Antibody variants against a bacterial UPF0175 family protein

The target is a bacterial UPF0175 family protein: MKTEKITFNVPEDVLASLKVGVKGLELDMRRFLALQYFKKKRLSMGKAAKLAGMNRFDFMDFLVSEGVVLFDYDESAVGEELEGVKRLGELIS

The starting binder is an antibody Fv: VH: QVQLVQSGAEVKKPGSSVKVSCKASGYEFEVYSISWVRQAPGQGLEYLGIILPNDGYTNYNEKFKGRVTITADKSTSTAYMELSSLRSEDTAVYYCARSPTFLGKIAFSFNVWGQGTMVTVSS VL: DVVMTQSPLSLPVTLGQPASISCRSSQSLVRSNGITELYWFQQRPGQSPRRLIYKGSTLTSGVPDRFSGSGSGTDFTLKISRVEAEDVGVYYCMQGIQSPPTFGQGTKLEIK

Predicted structure:
């Protein structure tokens, strides 16, 4: 599977305040972004789980733990939020 | 495949210590906490404590504070629980179980359990 | 600590009949965000516990839909619509709202 690498710097005092280390922050960021893309129907369950670095069952567990209701999930609706949303920044918040 | 595999059964004398290992595989070890839960023969489940492997944070059930120590080795994806000053009433099966952590928060969902380690304390 | 009280402690059931297990907590298990921190575990003879239900009523993946969880606040129920032989074991409720997490005493389900 081909992958791409994303690199950016985090201020040391910010990282120290979070107390999760670089790896912990990476994993938190991946899961939070995957959660948002899934909720906004930008990614399917399977692709969001890949972004989060989780298998499908663990990702479902994570979604429920974060208050996401899964019985509404419709694979055919993936992509509708992309077409209806104009800016990536609007999806992040 | 997500797994927690524990070390083998132990027979110990009162006053000694036991250290049980829990090796994790199939997932990102640092994003899940490891908790330890025990079950005396014919009895219910009792929580001992938790570790967050990312930074080594631990929290112990006050009942066992001072006798239990939980550690983790990120390089081997293994958690350990050590119980000291053993008594006959510490005879139990000891389980490790994982729960997700997110944004530094502790969760207690126990979505995967180890197979258990029997610890027998007898004189 | 939050006290978890299960009833009954022993539950003999005829195959194919429903079963119901009650769990009561000494305080609310609902967080301010509305999430319920109530869990059900099954322990078959000689096995580790297995999570059946989390966050009040959500089935863990791979758990048959004859299991269901319901309840609110402090009173919770696990139901098995039709008991099968493989359901023999001990069932525990657990609260995850605060440390230490605490378990009910267990309900032993047996086929009579």
């Amino acid at each position: 599977m081909k992958t791409e690498k994303i690199t950016f710097n985090v201020p040391e005092d910010v990282l120290a305040s979070l107390k999760v280390g670089v790896k912990g922050l990476e994993l938190d960021m991946r899961r939070f972004l995957a959660l948002q893309y899934f909720k906004k129907k930008r990614l399917s369950m399977g692709k969001a789980a890949k972004l989060a670095g989780m298998n499908r069952f663990d990702f479902m567990d994570f979604l429920v733990s974060e208050g996401v209701v899964l019985f509404d999930y419709d694979e055919s609706a993936v992509g509708e939020e992309l077409e209806g949303v104009k800016r990536l920044g609007e999806l992040i918040s | 495949q997500v797994q927690l595999v524990q070390s083998g059964a132990e027979v110990k004398k009162p006053g000694s210590s036991v250290k049980v290992s829990c090796k994790a595989s199939g997932y990102e070890f640092e994003v899940y906490s490891i908790s330890w839960v025990r079950q005396a023969p014919g009895q219910g489940l009792e929580y001992l404590g938790i570790i967050l492997p990312n930074d080594g944070y631990t929290n112990y059930n006050e009942k066992f504070k001072g006798r239990v120590t939980i550690t983790a080795d990120k390089s081997t994806s293994t958690a350990y629980m050590e119980l000291s000053s053993l008594r006959s009433e510490d005879t139990a099966v000891y389980y490790c179980a994982r729960s997700p952590t997110f944004l530094g928060k502790i969760a207690f969902s126990f979505n995967v359990w180890g197979q258990g380690t029997m610890v027998t304390v007898s004189s | 600590d939050v006290v978890m009280t299960q009833s009954p402690l022993s539950l003999p059931v005829t195959l194919g009949q429903p079963a119901s297990i009650s769990c009561r907590s000494s305080q609310s298990l609902v967080r301010s965000n509305g999430i319920t921190e109530l869990y059900w575990f099954q322990q078959r003879p000689g096995q580790s516990p297995r999570r059946l239900i989390y966050k009040g009523s959500t089935l863990t993946s791979g758990v048959p839909d004859r299991f269901s969880g319901s309840g609110s606040g402090t009173d919770f129920t696990l139901k098995i619509s039709r008991v099968e032989a493989e359901d023999v074991g001990v069932y525990y409720c657990m609260q995850g709202i605060q440390s230490p997490p605490t378990f009910g005493q267990g309900t032993k389900l047996e086929i009579k």

Numbering is sequential along each chain, and antibody residues are marked VH or VL. All structures and outcomes here are computed predictions, untested by experiment.

The site is mostly helical. VH lies against target Lys23, Leu27, Asp28 and Arg31 and reaches the rings of Phe32 and Phe62. It also bonds to the acidic target residues Asp58 and Asp61, while VL meets Phe57, Asp61, Val64 and Ser65. Each variant is compared with the template, the best design so far.

1. What happens on changing VH valine 31 to methionine and VH phenylalanine 102 to arginine? Result: The modelled interface deteriorates sharply, and no reliable pose emerges. In the template, VH Val31 touches target Leu27 and Arg31, and VH Phe102 sits among target Asp28, Arg31, Phe32, Phe62 and Glu66. A charge probably suits those aromatic neighbours poorly, though either substitution could be responsible.

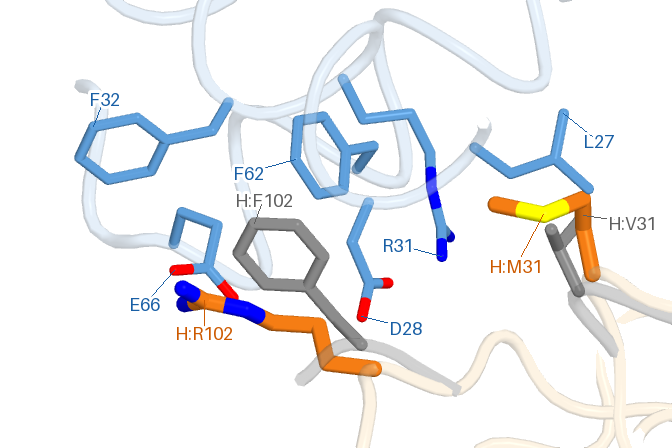
VH valine 31 to methionine and phenylalanine 102 to arginine on the template's pose, with old side chains gray, new ones orange, and target residues, including Arg31 and Phe32, blue. Only one of the repeated predictions is pictured each time, with dashes for its possible hydrogen bonds; a bond that most other predictions lack is treated as absent in the text.

2. How does VH tyrosine 32 to arginine fare alongside VL isoleucine 35 to phenylalanine? Result: The modelled interface deteriorates greatly, leaving the antibody's placement uncertain. VH Tyr32 hydrogen-bonds to target Asp58 in the template, whereas VL Ile35 only grazes target Ser65 to Gly67. Arginine could in principle pair with aspartate, but opposite charges do not ensure a fit.

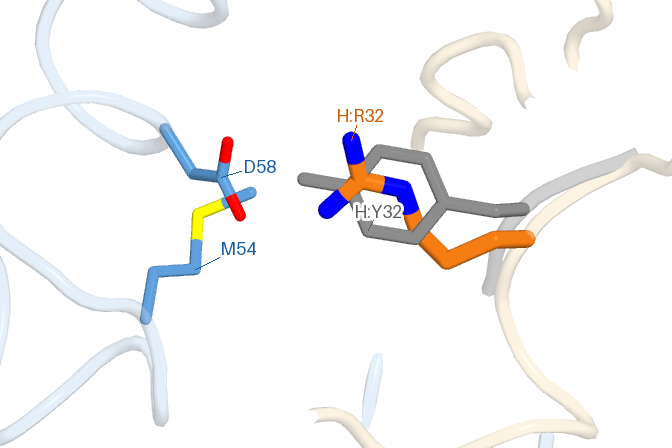
VH tyrosine 32 to arginine on the template's pose, beside target Met54 and Asp58.

3. What follows from VH asparagine 54 to tryptophan with VH asparagine 111 to tyrosine? Result: The modelled interface deteriorates severely, with no dependable pose. The original asparagines hydrogen-bond to the target's Val20 backbone and Asp61, respectively. A bulky ring may not fit at one or both of these polar contacts.

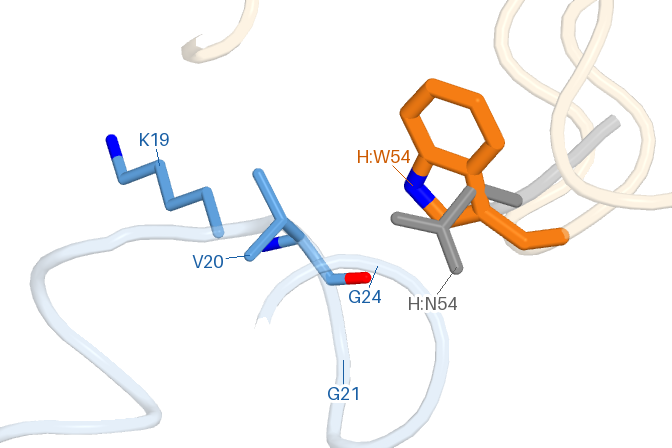
VH asparagine 54 to tryptophan, near target Lys19 and Val20.

4. What does VH leucine 103 to asparagine do alone? Result: The modelled interface deteriorates steeply, and the antibody cannot be placed reliably. VH Leu103 rests against target Asp28 and bonds to it through its own backbone. Asparagine has the same backbone groups, so the loss suggests that a nonpolar side chain matters here.

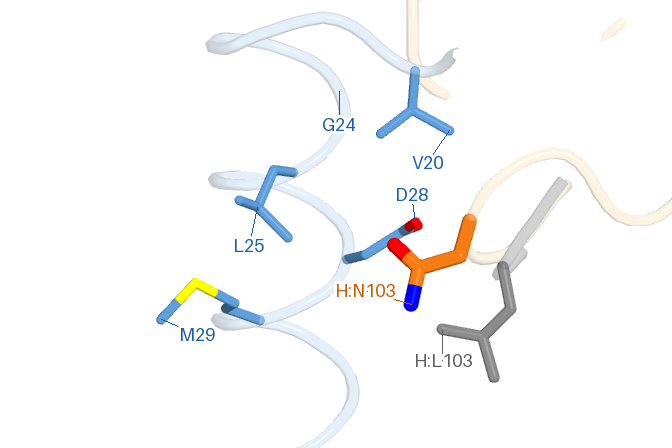
VH leucine 103 to asparagine on the template's pose, near target Leu25, Asp28 and Met29.

5. What comes of changing VH valine 31 to glycine? Result: The modelled interface improves, and this variant becomes the template. Valine's packing against target Leu27 and Arg31 gives way to a hydrogen bond from the glycine backbone to Arg31. Removing the side chain plausibly lets the loop approach more closely.

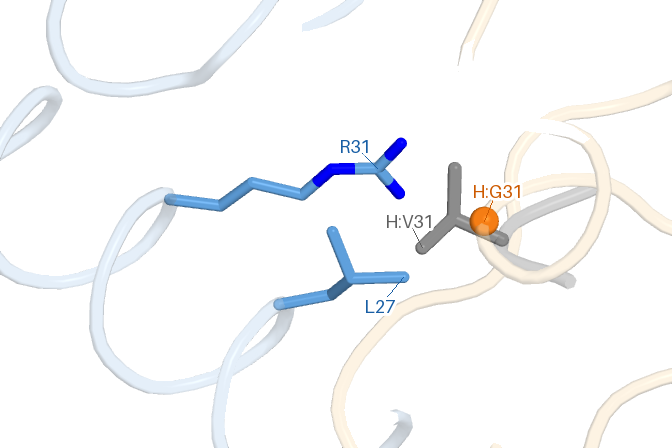
VH valine 31 to glycine, beside target Leu27 and Arg31.

6. How does VL threonine 58 to phenylalanine compare? Result: The modelled interface is essentially unchanged, so the template stays. Either side chain lies against target Val64, and the larger ring brings no evident advantage, even though VH Asn111 gains a hydrogen bond to target Asp58.

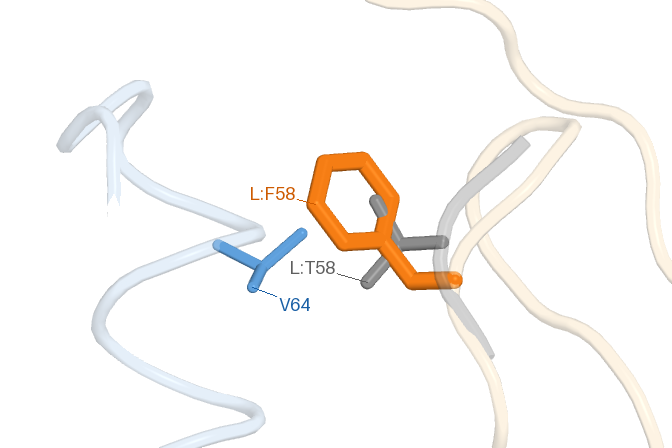
VL threonine 58 to phenylalanine, beside target Val64.

7. What about VH leucine 103 to histidine with VL lysine 55 to threonine? Result: The modelled interface deteriorates greatly. VH His103 keeps the backbone bond to target Asp28 but leans on Phe32 instead, and VL Thr55 retains target Val64 while losing Ser65. The antibody shifts, separating VH Glu28 from target Lys23 and Leu27, and VH Phe102 from target Asp28. Either substitution could drive the movement.

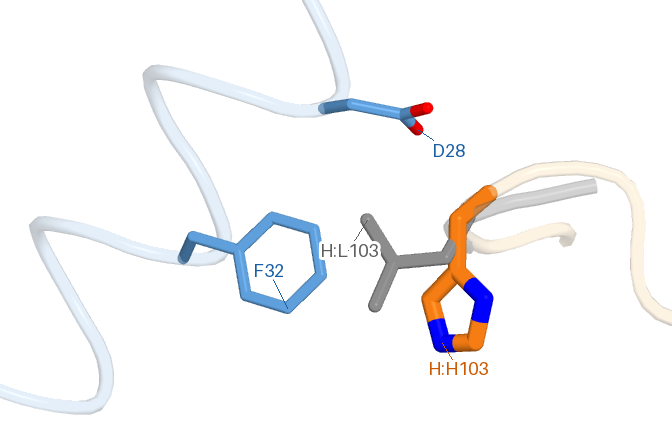
VH leucine 103 to histidine, beside target Asp28 and Phe32.

8. Where do VH tyrosine 32 to asparagine and VH phenylalanine 102 to tyrosine lead? Result: The modelled interface deteriorates sharply, without a trustworthy pose. The shorter asparagine may fail to reach target Asp58, and the added hydroxyl may be awkward near target Phe32 and Phe62. The two effects cannot be separated.

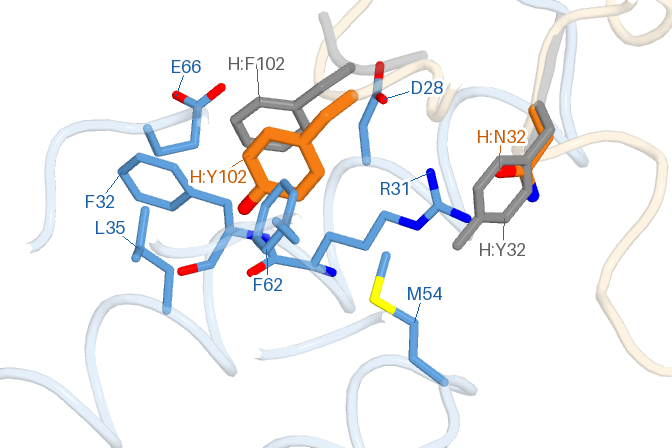
VH tyrosine 32 to asparagine and phenylalanine 102 to tyrosine on the template's pose, near target Phe32, Met54 and Phe62.

9. What is the effect of VH glutamate 30 to glycine plus VH arginine 98 to tyrosine? Result: A large deterioration of the modelled interface follows, and the pose becomes uncertain. In the template, VH Glu30 touches target Lys23 and VH Arg98 forms a salt bridge with target Asp58. Losing that charge pair is one plausible cause.

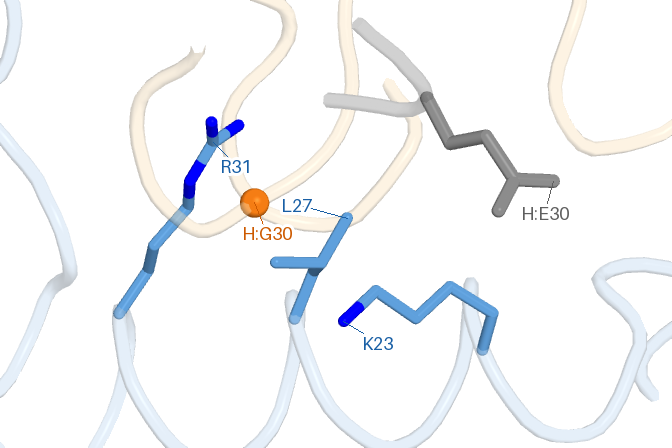
VH glutamate 30 to glycine on the template's pose, near target Lys23 and Leu27.

10. How does VH tyrosine 32 to threonine fare alone? Result: The modelled interface deteriorates severely. The hydrogen bond to target Asp58 disappears, and threonine finds no lasting partner. The antibody moves, and VH Lys105 loses a salt bridge with target Glu66. Tyrosine's ring and reach may help set the pose, consistent with both earlier variants that replace it.

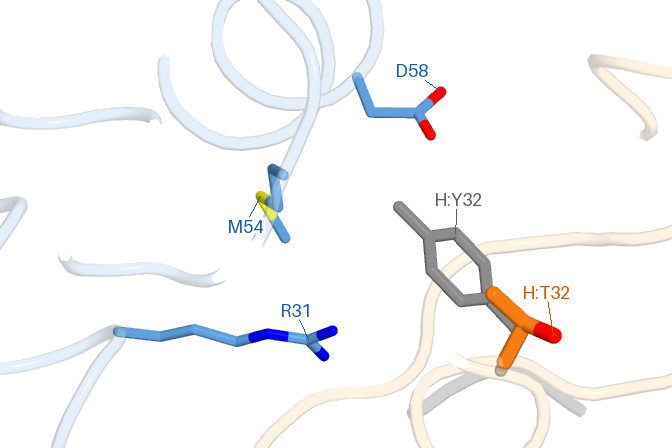
VH tyrosine 32 to threonine, near target Arg31, Met54 and Asp58.

11. What happens with VH leucine 103 to phenylalanine and VH serine 109 to asparagine? Result: The modelled interface improves, and both substitutions enter the template. VH Phe103 keeps leucine's contacts with target Asp28 and adds packing against Phe32. VH Asn109 hydrogen-bonds to target Ser65, where serine had no stable contact. Aromatic packing, longer polar reach or both may account for the gain.

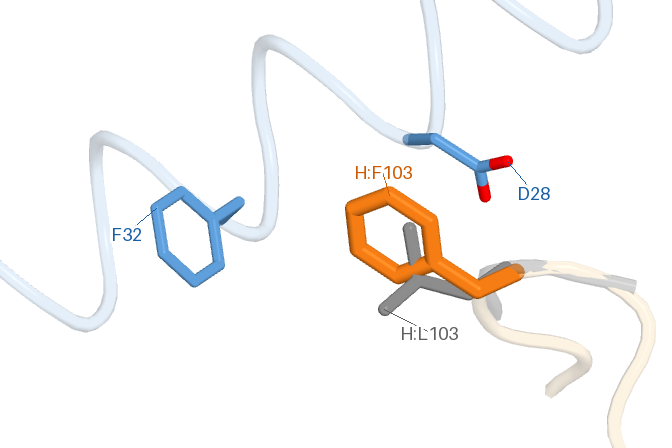
VH leucine 103 to phenylalanine, beside target Asp28 and Phe32.

12. What do VH glutamate 28 to aspartate and VH phenylalanine 102 to arginine do together? Result: The modelled interface deteriorates steeply, and no credible pose remains. One substitution shortens the acid that pairs with target Lys23, and the other removes the ring lying against target Phe32 and Phe62. Both variants with VH Arg102 lose their pose, although neither tests it alone.

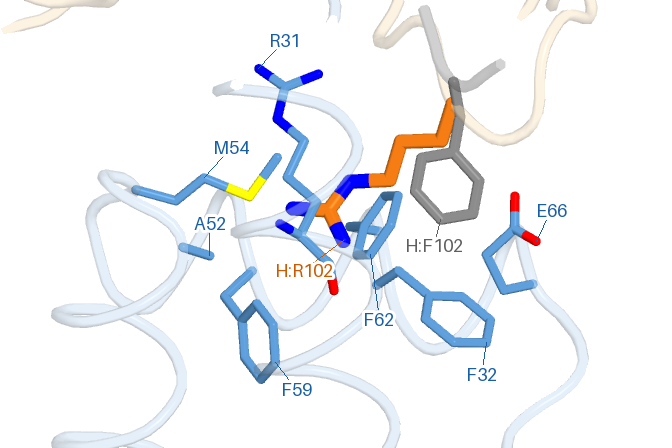
VH phenylalanine 102 to arginine on the template's pose, near target Phe32, Phe62 and Glu66.

13. How about VH phenylalanine 102 to tryptophan with VL lysine 55 to serine? Result: The modelled interface deteriorates greatly. Tryptophan keeps phenylalanine's packing and adds a hydrogen bond to target Glu66. However, VL Ser55 only brushes target Val64 and Ser65, where lysine rested, and VH Asn109 loses its bond to Ser65. These losses, or strain from the larger ring, may outweigh the new bond.

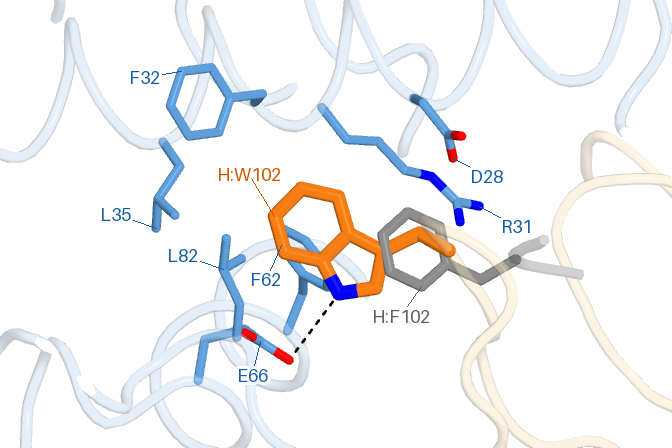
VH phenylalanine 102 to tryptophan, among target Arg31, Phe32, Phe62 and Glu66.

14. What follows from VH aspartate 55 to asparagine and VH proline 100 to asparagine? Result: With this pair the modelled interface improves, and both are carried forward. VH Asn55 bonds to the backbone of target Lys19, which aspartate scarcely reached. VH Asn100 bonds to target Ser65, where proline had no regular partner, while VH Asn109 gives up that contact. Asparagine's side chain can donate hydrogen bonds, unlike either predecessor's, which may help at either position.

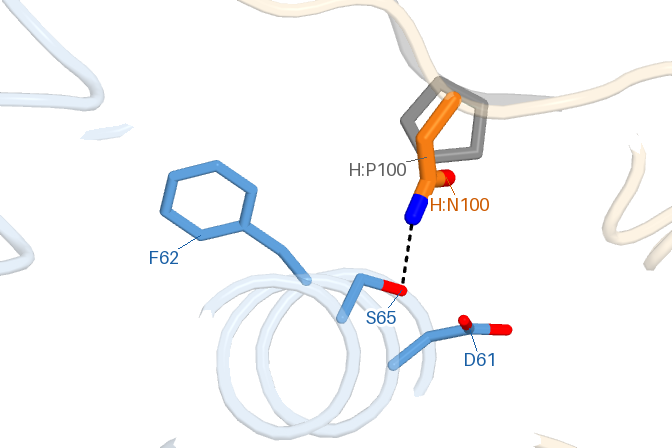
VH proline 100 to asparagine, near target Asp61, Phe62 and Ser65.

15. What comes of VH threonine 101 to isoleucine with VL serine 61 to lysine? Result: The modelled interface deteriorates. VH Ile101 preserves the backbone bond to target Arg31, and VL Lys61 still touches target Phe57, so the local contacts do not explain the decline. Elsewhere, VH Asn109 loses a hydrogen bond to target Asp61, which may contribute.

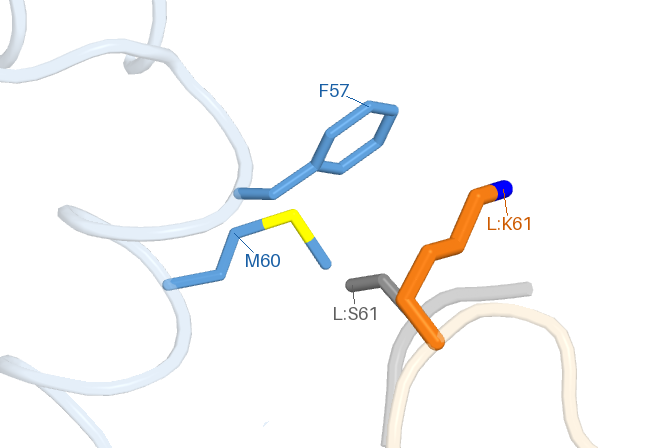
VL serine 61 to lysine, beside target Phe57 and Met60.

16. How does VH glycine 31 to glutamine compare? Result: Here the modelled interface deteriorates. Glutamine keeps the backbone bond to target Arg31, packs against Leu27 and Arg31, and bonds to the target's Ala52 backbone. VH Asn54 also regains its bond to target Val20. These added contacts leave the outcome unexplained, but glycine outperforms valine too, suggesting that the loop benefits from room or flexibility.

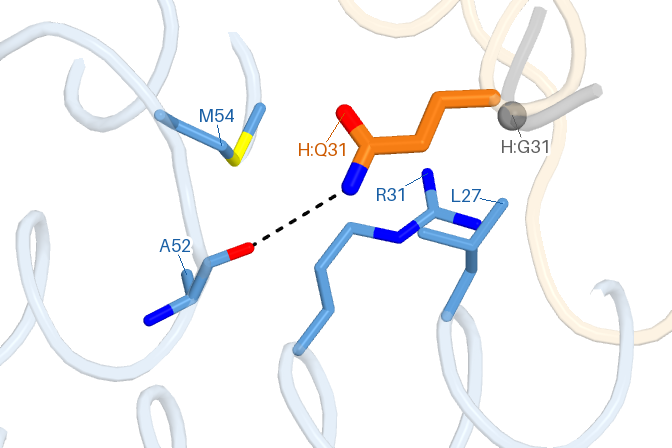
VH glycine 31 to glutamine, near target Leu27, Arg31 and Ala52.

17. What happens with VH glutamate 28 to aspartate and VH arginine 98 to tyrosine? Result: The modelled interface deteriorates sharply. VH Asp28 keeps the salt bridge to target Lys23 but loses Leu27. VH Tyr98 replaces the salt bridge to target Asp58 with a hydrogen bond and packing. Although VH Tyr32 gains contacts with target Met54 and Asp58, VH Asn100 and Asn109 lose their bonds to target Ser65 and Asp61. Neutral contacts may be poor substitutes for the charge pair, though the shortened acid could also matter.

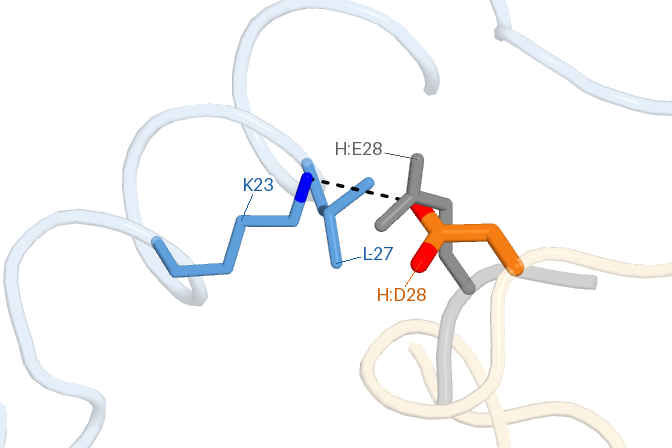
VH glutamate 28 to aspartate, beside target Lys23 and Leu27.

The best design overall is variant 14: VH: QVQLVQSGAEVKKPGSSVKVSCKASGYEFEGYSISWVRQAPGQGLEYLGIILPNNGYTNYNEKFKGRVTITADKSTSTAYMELSSLRSEDTAVYYCARSNTFFGKIAFNFNVWGQGTMVTVSS VL: DVVMTQSPLSLPVTLGQPASISCRSSQSLVRSNGITELYWFQQRPGQSPRRLIYKGSTLTSGVPDRFSGSGSGTDFTLKISRVEAEDVGVYYCMQGIQSPPTFGQGTKLEIK

It carries VH Gly31, Asn55, Asn100, Phe103 and Asn109. Its modelled interface improves greatly on the start and is predicted with confidence.

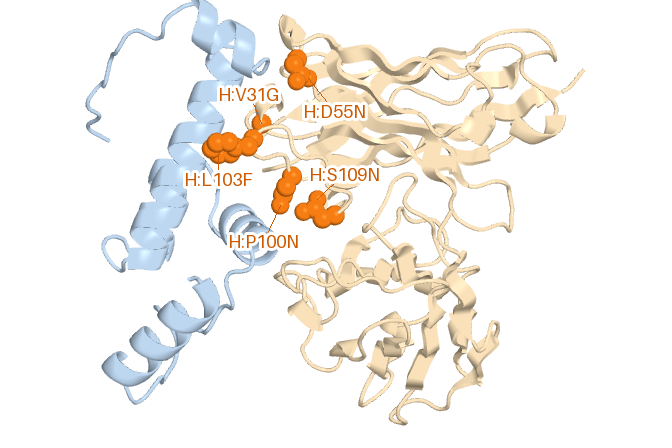
The final complex, with the target pale blue, the antibody pale orange, and side chains that differ from the start as orange spheres.

For this target, the predictions favor an aromatic centre: VH Phe102 against target Phe32 and Phe62, with VH Phe103 beside it on Asp28 and Phe32. Glycine is preferred at VH 31, where its backbone joins that of VH Thr101 in bonding to target Arg31. Around this centre, VH Glu28, Arg98 and Lys105 pair with target Lys23, Asp58 and Glu66, and VL Arg51 with target Asp61. Asparagines at VH 55, 100, 109 and 111 supply hydrogen bonds to target Lys19, Ser65 and Asp61, while VL Tyr54 and Lys55 cover target Val64.

The predictions argue against a small polar residue at VH 103 and against replacing VH Tyr32. On evidence from paired substitutions only, they also discourage changing VH Phe102, VH Arg98 or VL Lys55, and they do not reward bulk or extra contacts for their own sake.